Q: Which surface does this minibinder cover on its target, a helix-turn-helix domain-containing protein from Nostocales?

Target: MKSGWKEQLFNLKPSQSGVDPLILPMSKTKATKILGICPRTLERWAKVAGLIPEYRLILMRMKTFADQNNLKAPPITPYQVWVVGKIGELFGDLEQGIDKKPFVKAIVETNKTEYTRSEFEKDHLRFTSNVLGEANV

Starting binder: SELIAALGSFSTDEIWAEIMSPPKNIGPEGMAKFRRWRYGEDEEAKKKKAKEEEEGEEDDEKSAEKFQKLFLADIGKELLAKRAARAA

Predicted complex (target, then binder):
Amino acid sequence: MKSGWKEQLFNLKPSQSGVDPLILPMSKTKATKILGICPRTLERWAKVAGLIPEYRLILMRMKTFADQNNLKAPPITPYQVWVVGKIGELFGDLEQGIDKKPFVKAIVETNKTEYTRSEFEKDHLRFTSNVLGEANV
Amino acid sequence: SELIAALGSFSTDEIWAEIMSPPKNIGPEGMAKFRRWRYGEDEEAKKKKAKEEEEGEEDDEKSAEKFQKLFLADIGKELLAKRAARAA
Repeated sequence: MKSGWKEQLFNLKPSQSGVDPLILPMSKTKATKILGICPRTLERWAKVAGLIPEYRLILMRMKTFADQNNLKAPPITPYQVWVVGKIGELFGDLEQGIDKKPFVKAIVETNKTEYTRSEFEKDHLRFTSNVLGEANV
Repeated sequence: SELIAALGSFSTDEIWAEIMSPPKNIGPEGMAKFRRWRYGEDEEAKKKKAKEEEEGEEDDEKSAEKFQKLFLADIGKELLAKRAARAA
């Protein structure tokens, strides 16, 4: 996984419509390039991300829309990429040569509050604060 | 489109809330599917749909752009409808 993936995620280009780029669904190809992983790895990590309620709500909303409009598999939002990327960091932090999935699932299940929209927005603010200065509070 | 442009009149919180809302007007079958996904119980549907999406990178990008336009318009439509209902 690429070490600079959050930088790319939080520097998405502004939308022509004026819509916040951090809510715009992107292709899974673009998501894999941001994370520096192959599509199979994205799929595997996304299964663990399914433990996160807000991740599932967005997925359900987009899948329902796809079904109603005869569209194929839905794309992925920047928030969802962020959840997958954080889970991928857990896989990278564990020692090689073990079956990591049960440990990562356990960590995610006991720390679901680390993967909320609120935490996504805080992480985005920390990223932009490095340009403007640190908040004292 | 006008529906996508209308998103500029809604706060980020309102747009996020709509994107995370359970789908409305999806019928009993759709609501049952939503409940299964909410609790992570829908593992089976993925196997068959994956075979249909083996097109190249360019096709994936074009599919995502099409989805984005249609989806954002739908979000705008729902938010405008909710705004109109509150005004009544």

A: It covers a largely hydrophobic stretch from target Leu57 to Pro75, punctuated by Arg61 and Lys63 and bordered by Arg56, plus patches around Ile23, Thr29 and Arg117. All structures and binding outcomes here are computed, not measured.

Q: The starting binder is the first working design. What does M20F do?

A: It comes out behind in the prediction. In binder helix 2, phenylalanine keeps methionine's contacts with target Glu54, Leu57 and Ile58 and adds Arg117. Elsewhere, binder Arg38 loses its backbone hydrogen bond to target Arg56, but the cause of the setback is unclear.

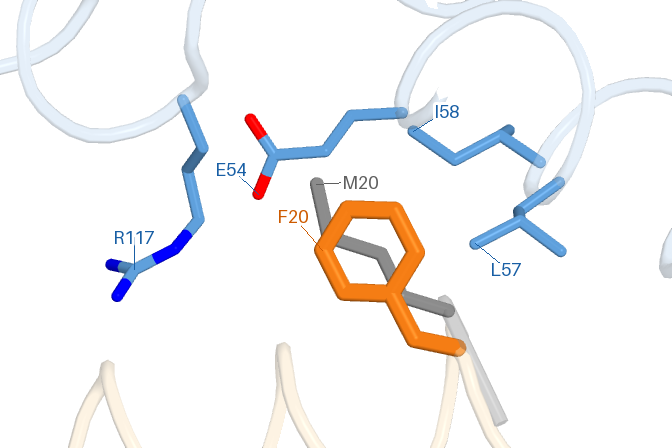
M20F, with the old side chain gray, the new one orange, and target Glu54, Leu57, Ile58 and Arg117 blue. Only one of the repeated predictions is pictured each time, with dashes for its possible hydrogen bonds; the text goes by what most predictions agree on, which may be fewer bonds.

Q: What about E18D/F71M/D74E?

A: That trial comes out far behind. Binder Asp18 keeps the salt bridge to target Arg61, but in helix 5, binder Met71 stops touching that arginine and Glu74 no longer pairs with it. Binder Glu78 pairs with it instead. Disturbing this patch may be costly, though no mutation is isolated.

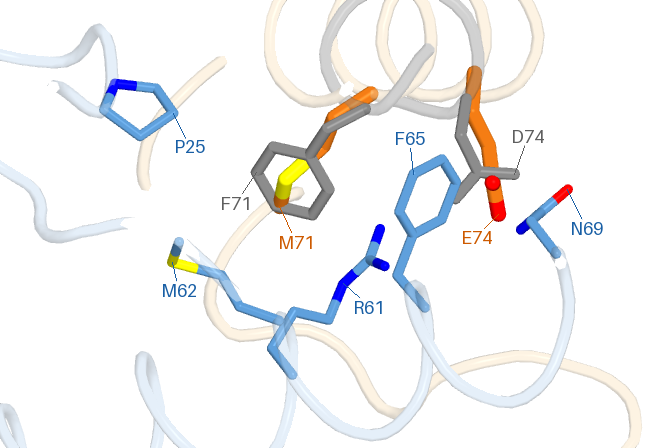
F71M/D74E beside target Arg61, Met62 and Phe65.

Q: How does W16F fare?

A: The prediction puts it behind. Binder Trp16, in helix 2, lies against target Ile23, Tyr79, Arg117 and Phe120, and the smaller ring gives up Phe120. Tryptophan's broader face probably fills this site better.

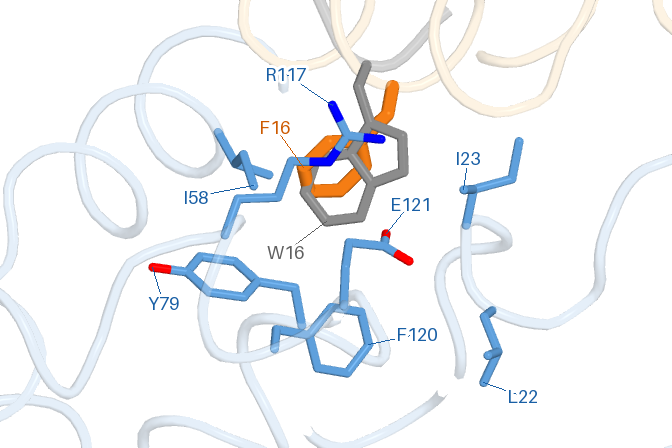
W16F among target Ile23, Tyr79, Arg117 and Phe120.

Q: And E18D/F34A/Y39N?

A: It comes out about level and is not kept. Binder Asp18 retains the salt bridge to target Arg61 and adds a backbone hydrogen bond. Binder Ala34 loses most of the packing against target Leu57 and Met60, while binder Asn39 gives up a faint contact with target Arg56. Gains and losses may cancel.

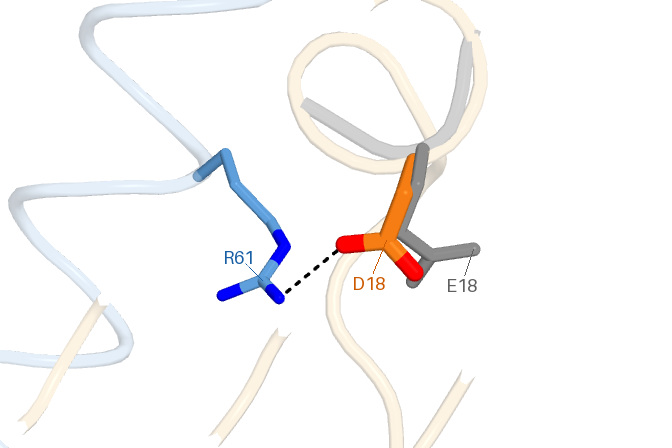
E18D next to target Arg61.

Q: What happens with R38E?

A: It comes out ahead in the prediction and becomes the working design. Binder Arg38, in helix 3, made a backbone hydrogen bond to target Arg56; glutamate forms a salt bridge with it. Replacing a like charge with an opposite one plausibly explains the gain. Binder Phe34 also picks up target Leu59 and Lys63.

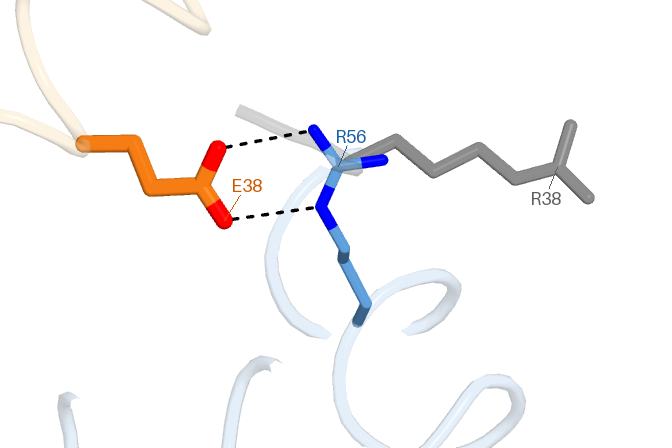
R38E near target Arg56, with the old binder overlaid on the new pose.

Q: What does M20F do on that background?

A: It falls behind the working design. The ring reaches target Tyr79 and Arg117 but leaves Leu57, and binder Asp13 loses its salt bridge to target Arg117. The added contacts apparently do not compensate here.

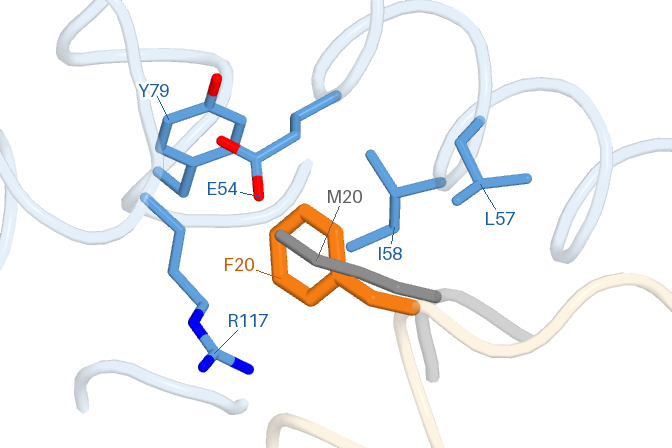
M20F with target Glu54, Leu57, Ile58, Tyr79 and Arg117.

Q: And I19L/M20F/K49E together?

A: This combination comes out ahead, and all three mutations carry forward. Binder Leu19 touches target Ile23 where isoleucine touched Ile58, and binder Phe20 covers target Glu54, Leu57, Ile58 and Arg117. In helix 4, binder position 49 trades a salt bridge with target Glu43 for contact with Ala73. Since M20F alone fell behind, its companions seem to matter, but their shares cannot be separated.

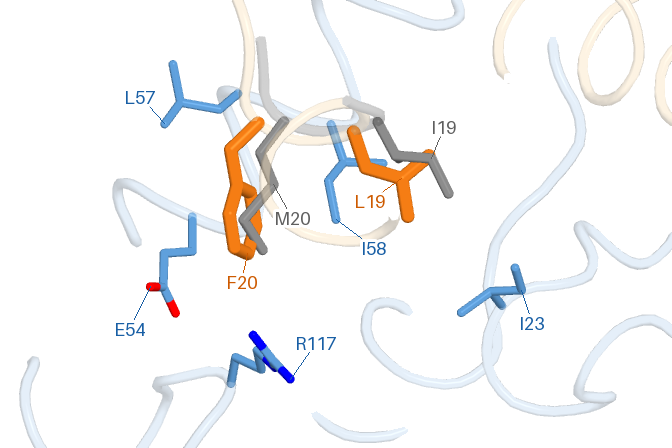
I19L/M20F beside target Ile23, Glu54, Leu57, Ile58 and Arg117.

Q: Where does W37Y land?

A: Far behind in the prediction. Binder Trp37, in helix 3, rests against target Leu59 and Lys63, whereas tyrosine keeps only Leu59. The larger ring probably suits the nonpolar surface offered by leucine and the lysine's carbon chain.

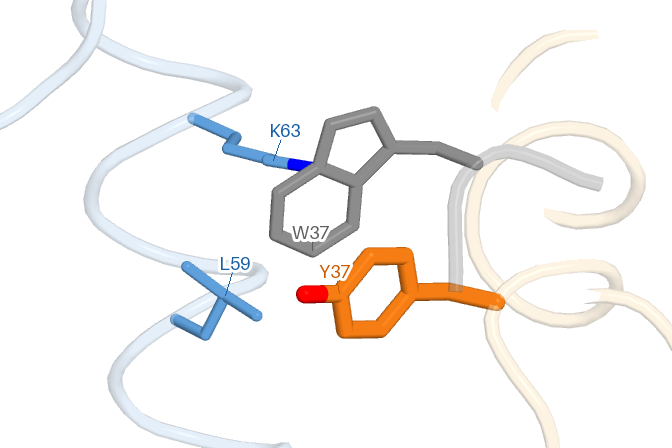
W37Y near target Leu59 and Lys63, with the old binder overlaid on the new pose.

Q: What about W16F/E18K/D60Q?

A: It comes out behind. Binder Phe16 trades target Tyr79 for Glu121. Binder Lys18 puts a positive charge beside target Arg61, ending that salt bridge, and binder Gln60 keeps a hydrogen bond to target Thr29 but loses the one to its backbone. Any of these could contribute.

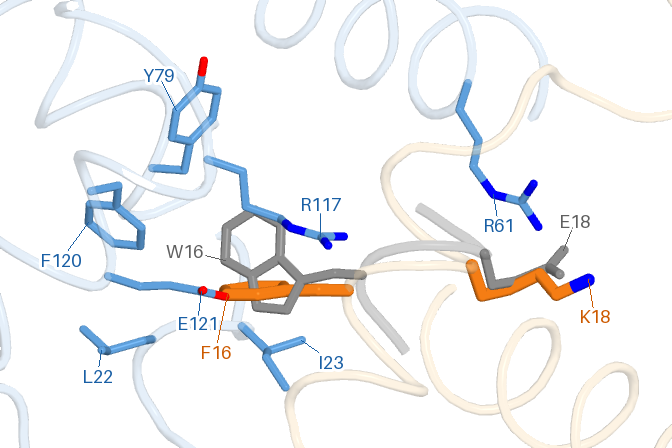
W16F/E18K with target Arg61, Tyr79, Phe120 and Glu121.

Q: And W16F alone, on this working design?

A: Again it finishes behind. This time the ring keeps target Phe120 but exchanges Tyr79 for Glu121. Binder Asp13 also loses its pairing with target Arg117 and sits near the like-charged Glu121, suggesting that tryptophan helps seat the helix.

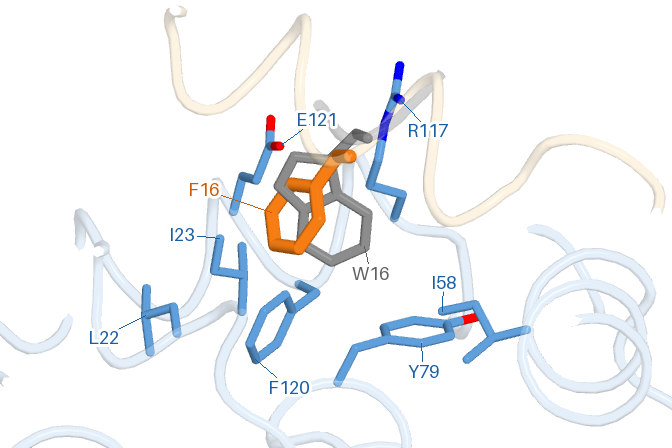
W16F amid target Tyr79, Arg117, Phe120 and Glu121.

Q: How does W16F/E52F/G56S compare?

A: The prediction places it far behind. Binder Phe16 again misses target Tyr79. Binder Glu52 lay against target Lys72 and hydrogen-bonded to the Ala73 backbone; phenylalanine does neither, which may deepen the loss. Binder loop position 56 has no lasting contact either way.

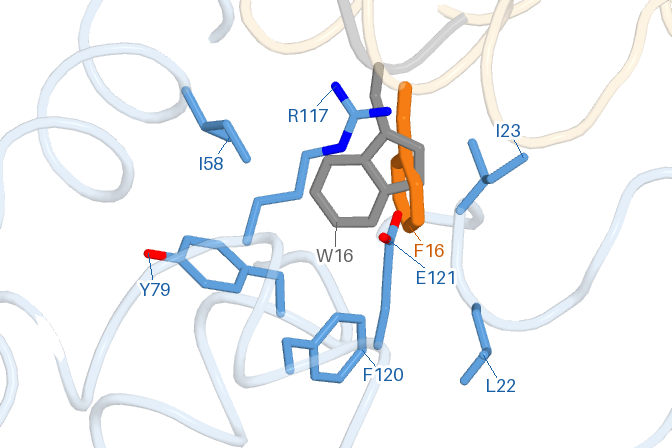
W16F beside target Leu22, Ile23, Tyr79 and Phe120.

Q: What does W37D do?

A: It comes out far behind. Aspartate forms a salt bridge with target Lys63 but gives up tryptophan's packing on Leu59 and Lys63, and binder Glu38 loses its bridge to target Arg56. A charge pair seems a poor substitute for the large ring.

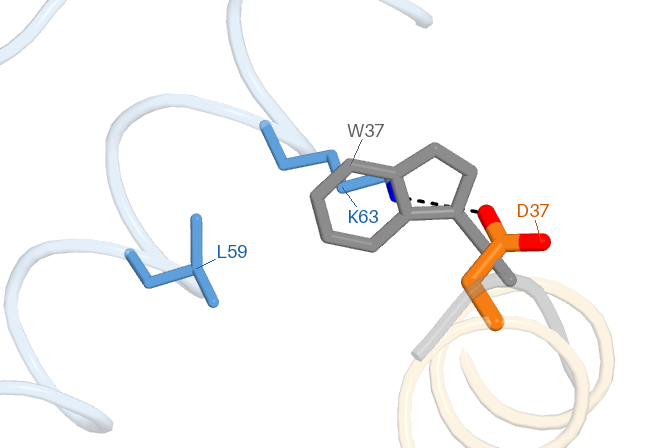
W37D facing target Leu59 and Lys63.

Q: And L19Y?

A: It is roughly even in the prediction, so binder Leu19 stays. Tyrosine still touches target Ile23, hydrogen-bonds to its backbone and reaches Ile58. The contacts do not explain why these additions bring no gain.

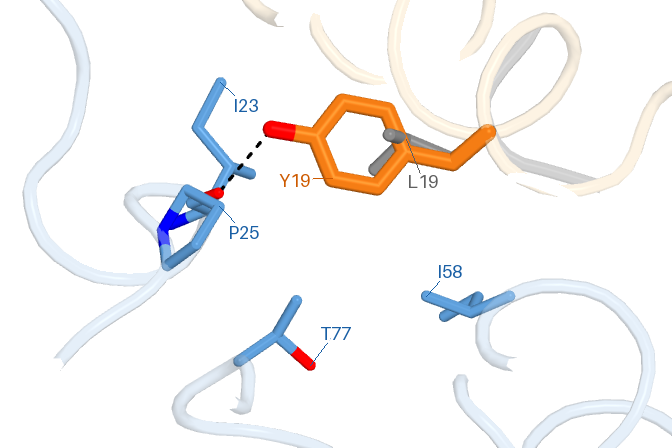
L19Y among target Ile23, Pro25, Ile58 and Thr77.

Q: What comes of W16F/A17D/W37Y?

A: That trial ends up far behind. Binder position 17, previously without a lasting contact, gains a salt bridge to target Arg117. Binder Tyr37 keeps the packing and hydrogen-bonds to target Lys63, while binder Phe16 loses target Tyr79 and gains Leu22 and Glu121. The new polar contacts apparently cannot offset replacing both tryptophans, each a setback alone.

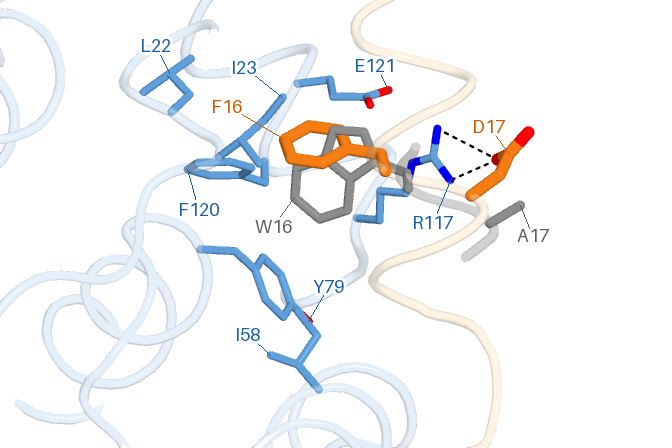
W16F/A17D near target Ile23, Tyr79, Arg117 and Glu121.

Q: How about D13L/F20Y/F67W?

A: It comes out far behind in the prediction. Binder Leu13 cannot form the salt bridge to target Arg117, and binder Tyr20 loses target Glu54 and Leu57. Binder Trp67 keeps phenylalanine's contacts and adds a hydrogen bond to the backbone of target Lys72. The losses in helix 2 are plausible causes, but none is isolated.

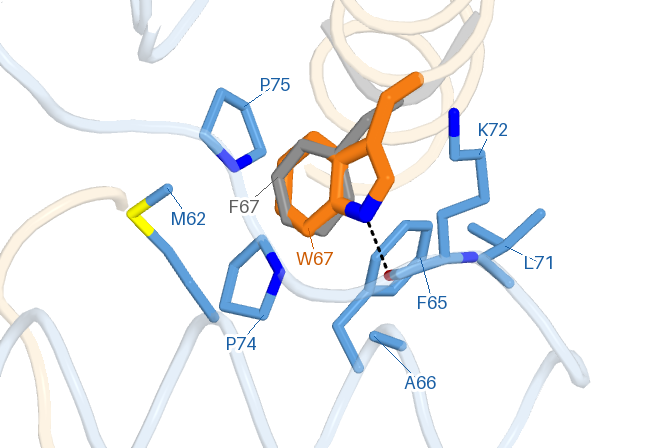
F67W among target Met62, Phe65, Leu71, Lys72 and Pro74.

Q: And F20M/E55M/S63N?

A: It comes out level, leaving the working design unchanged. Binder Met20 drops target Arg117 but keeps the other packing. Binder Met55 replaces a salt bridge to target Lys72 with packing, and binder Asn63 touches that lysine more fully than serine did. Phenylalanine at binder position 20 therefore looks dispensable, at least in this combination.

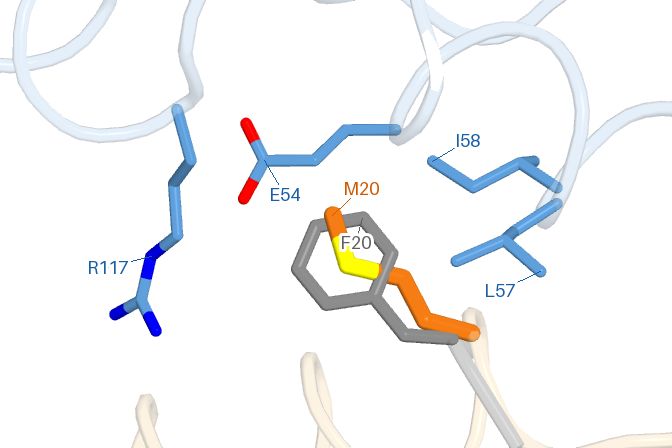
F20M beside target Glu54, Leu57, Ile58 and Arg117.

Q: What does K24H change?

A: The prediction is about the same, and binder Lys24 stays. Either residue in this loop makes a backbone hydrogen bond to target Gln68, which probably depends little on the side chain.

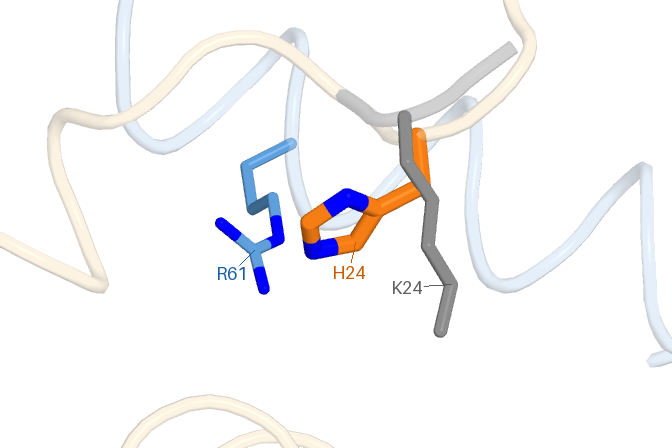
K24H with target Arg61.

Q: Which design is best overall?

A: The one carrying I19L/M20F/R38E/K49E. It comes out far ahead of the start, with a confidently predicted interface.

Final binder: SELIAALGSFSTDEIWAELFSPPKNIGPEGMAKFRRWEYGEDEEAKKKEAKEEEEGEEDDEKSAEKFQKLFLADIGKELLAKRAARAA

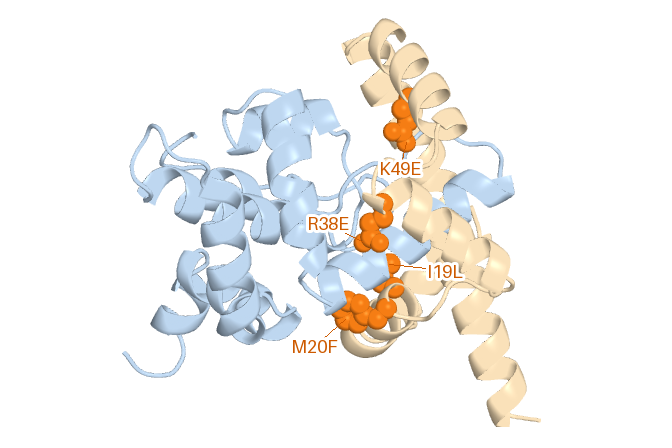
The whole final complex, with the target pale blue, the binder pale orange and side chains that differ from the start as orange spheres.

Q: So what does this target want from a binder?

A: The predictions favor large aromatic side chains on its nonpolar patches: binder Trp16 against target Ile23, Tyr79 and Phe120, and binder Trp37 against target Leu59 and Lys63. Binder Phe67 and Phe71 cover target Met62 and Phe65, though neither is varied alone.

They also favor acidic partners for the target's arginines. The clearest case is binder Glu38 with target Arg56. Less direct evidence supports binder Asp13 with target Arg117, and binder Glu18 and Asp74 with target Arg61.

Binder position 19 accepts leucine or tyrosine, position 24 lysine or histidine, and position 20 methionine or phenylalanine depending on the accompanying mutations. The predictions argue against shrinking either tryptophan, even for a new polar contact, and suggest caution about breaking the salt bridges to the target's arginines.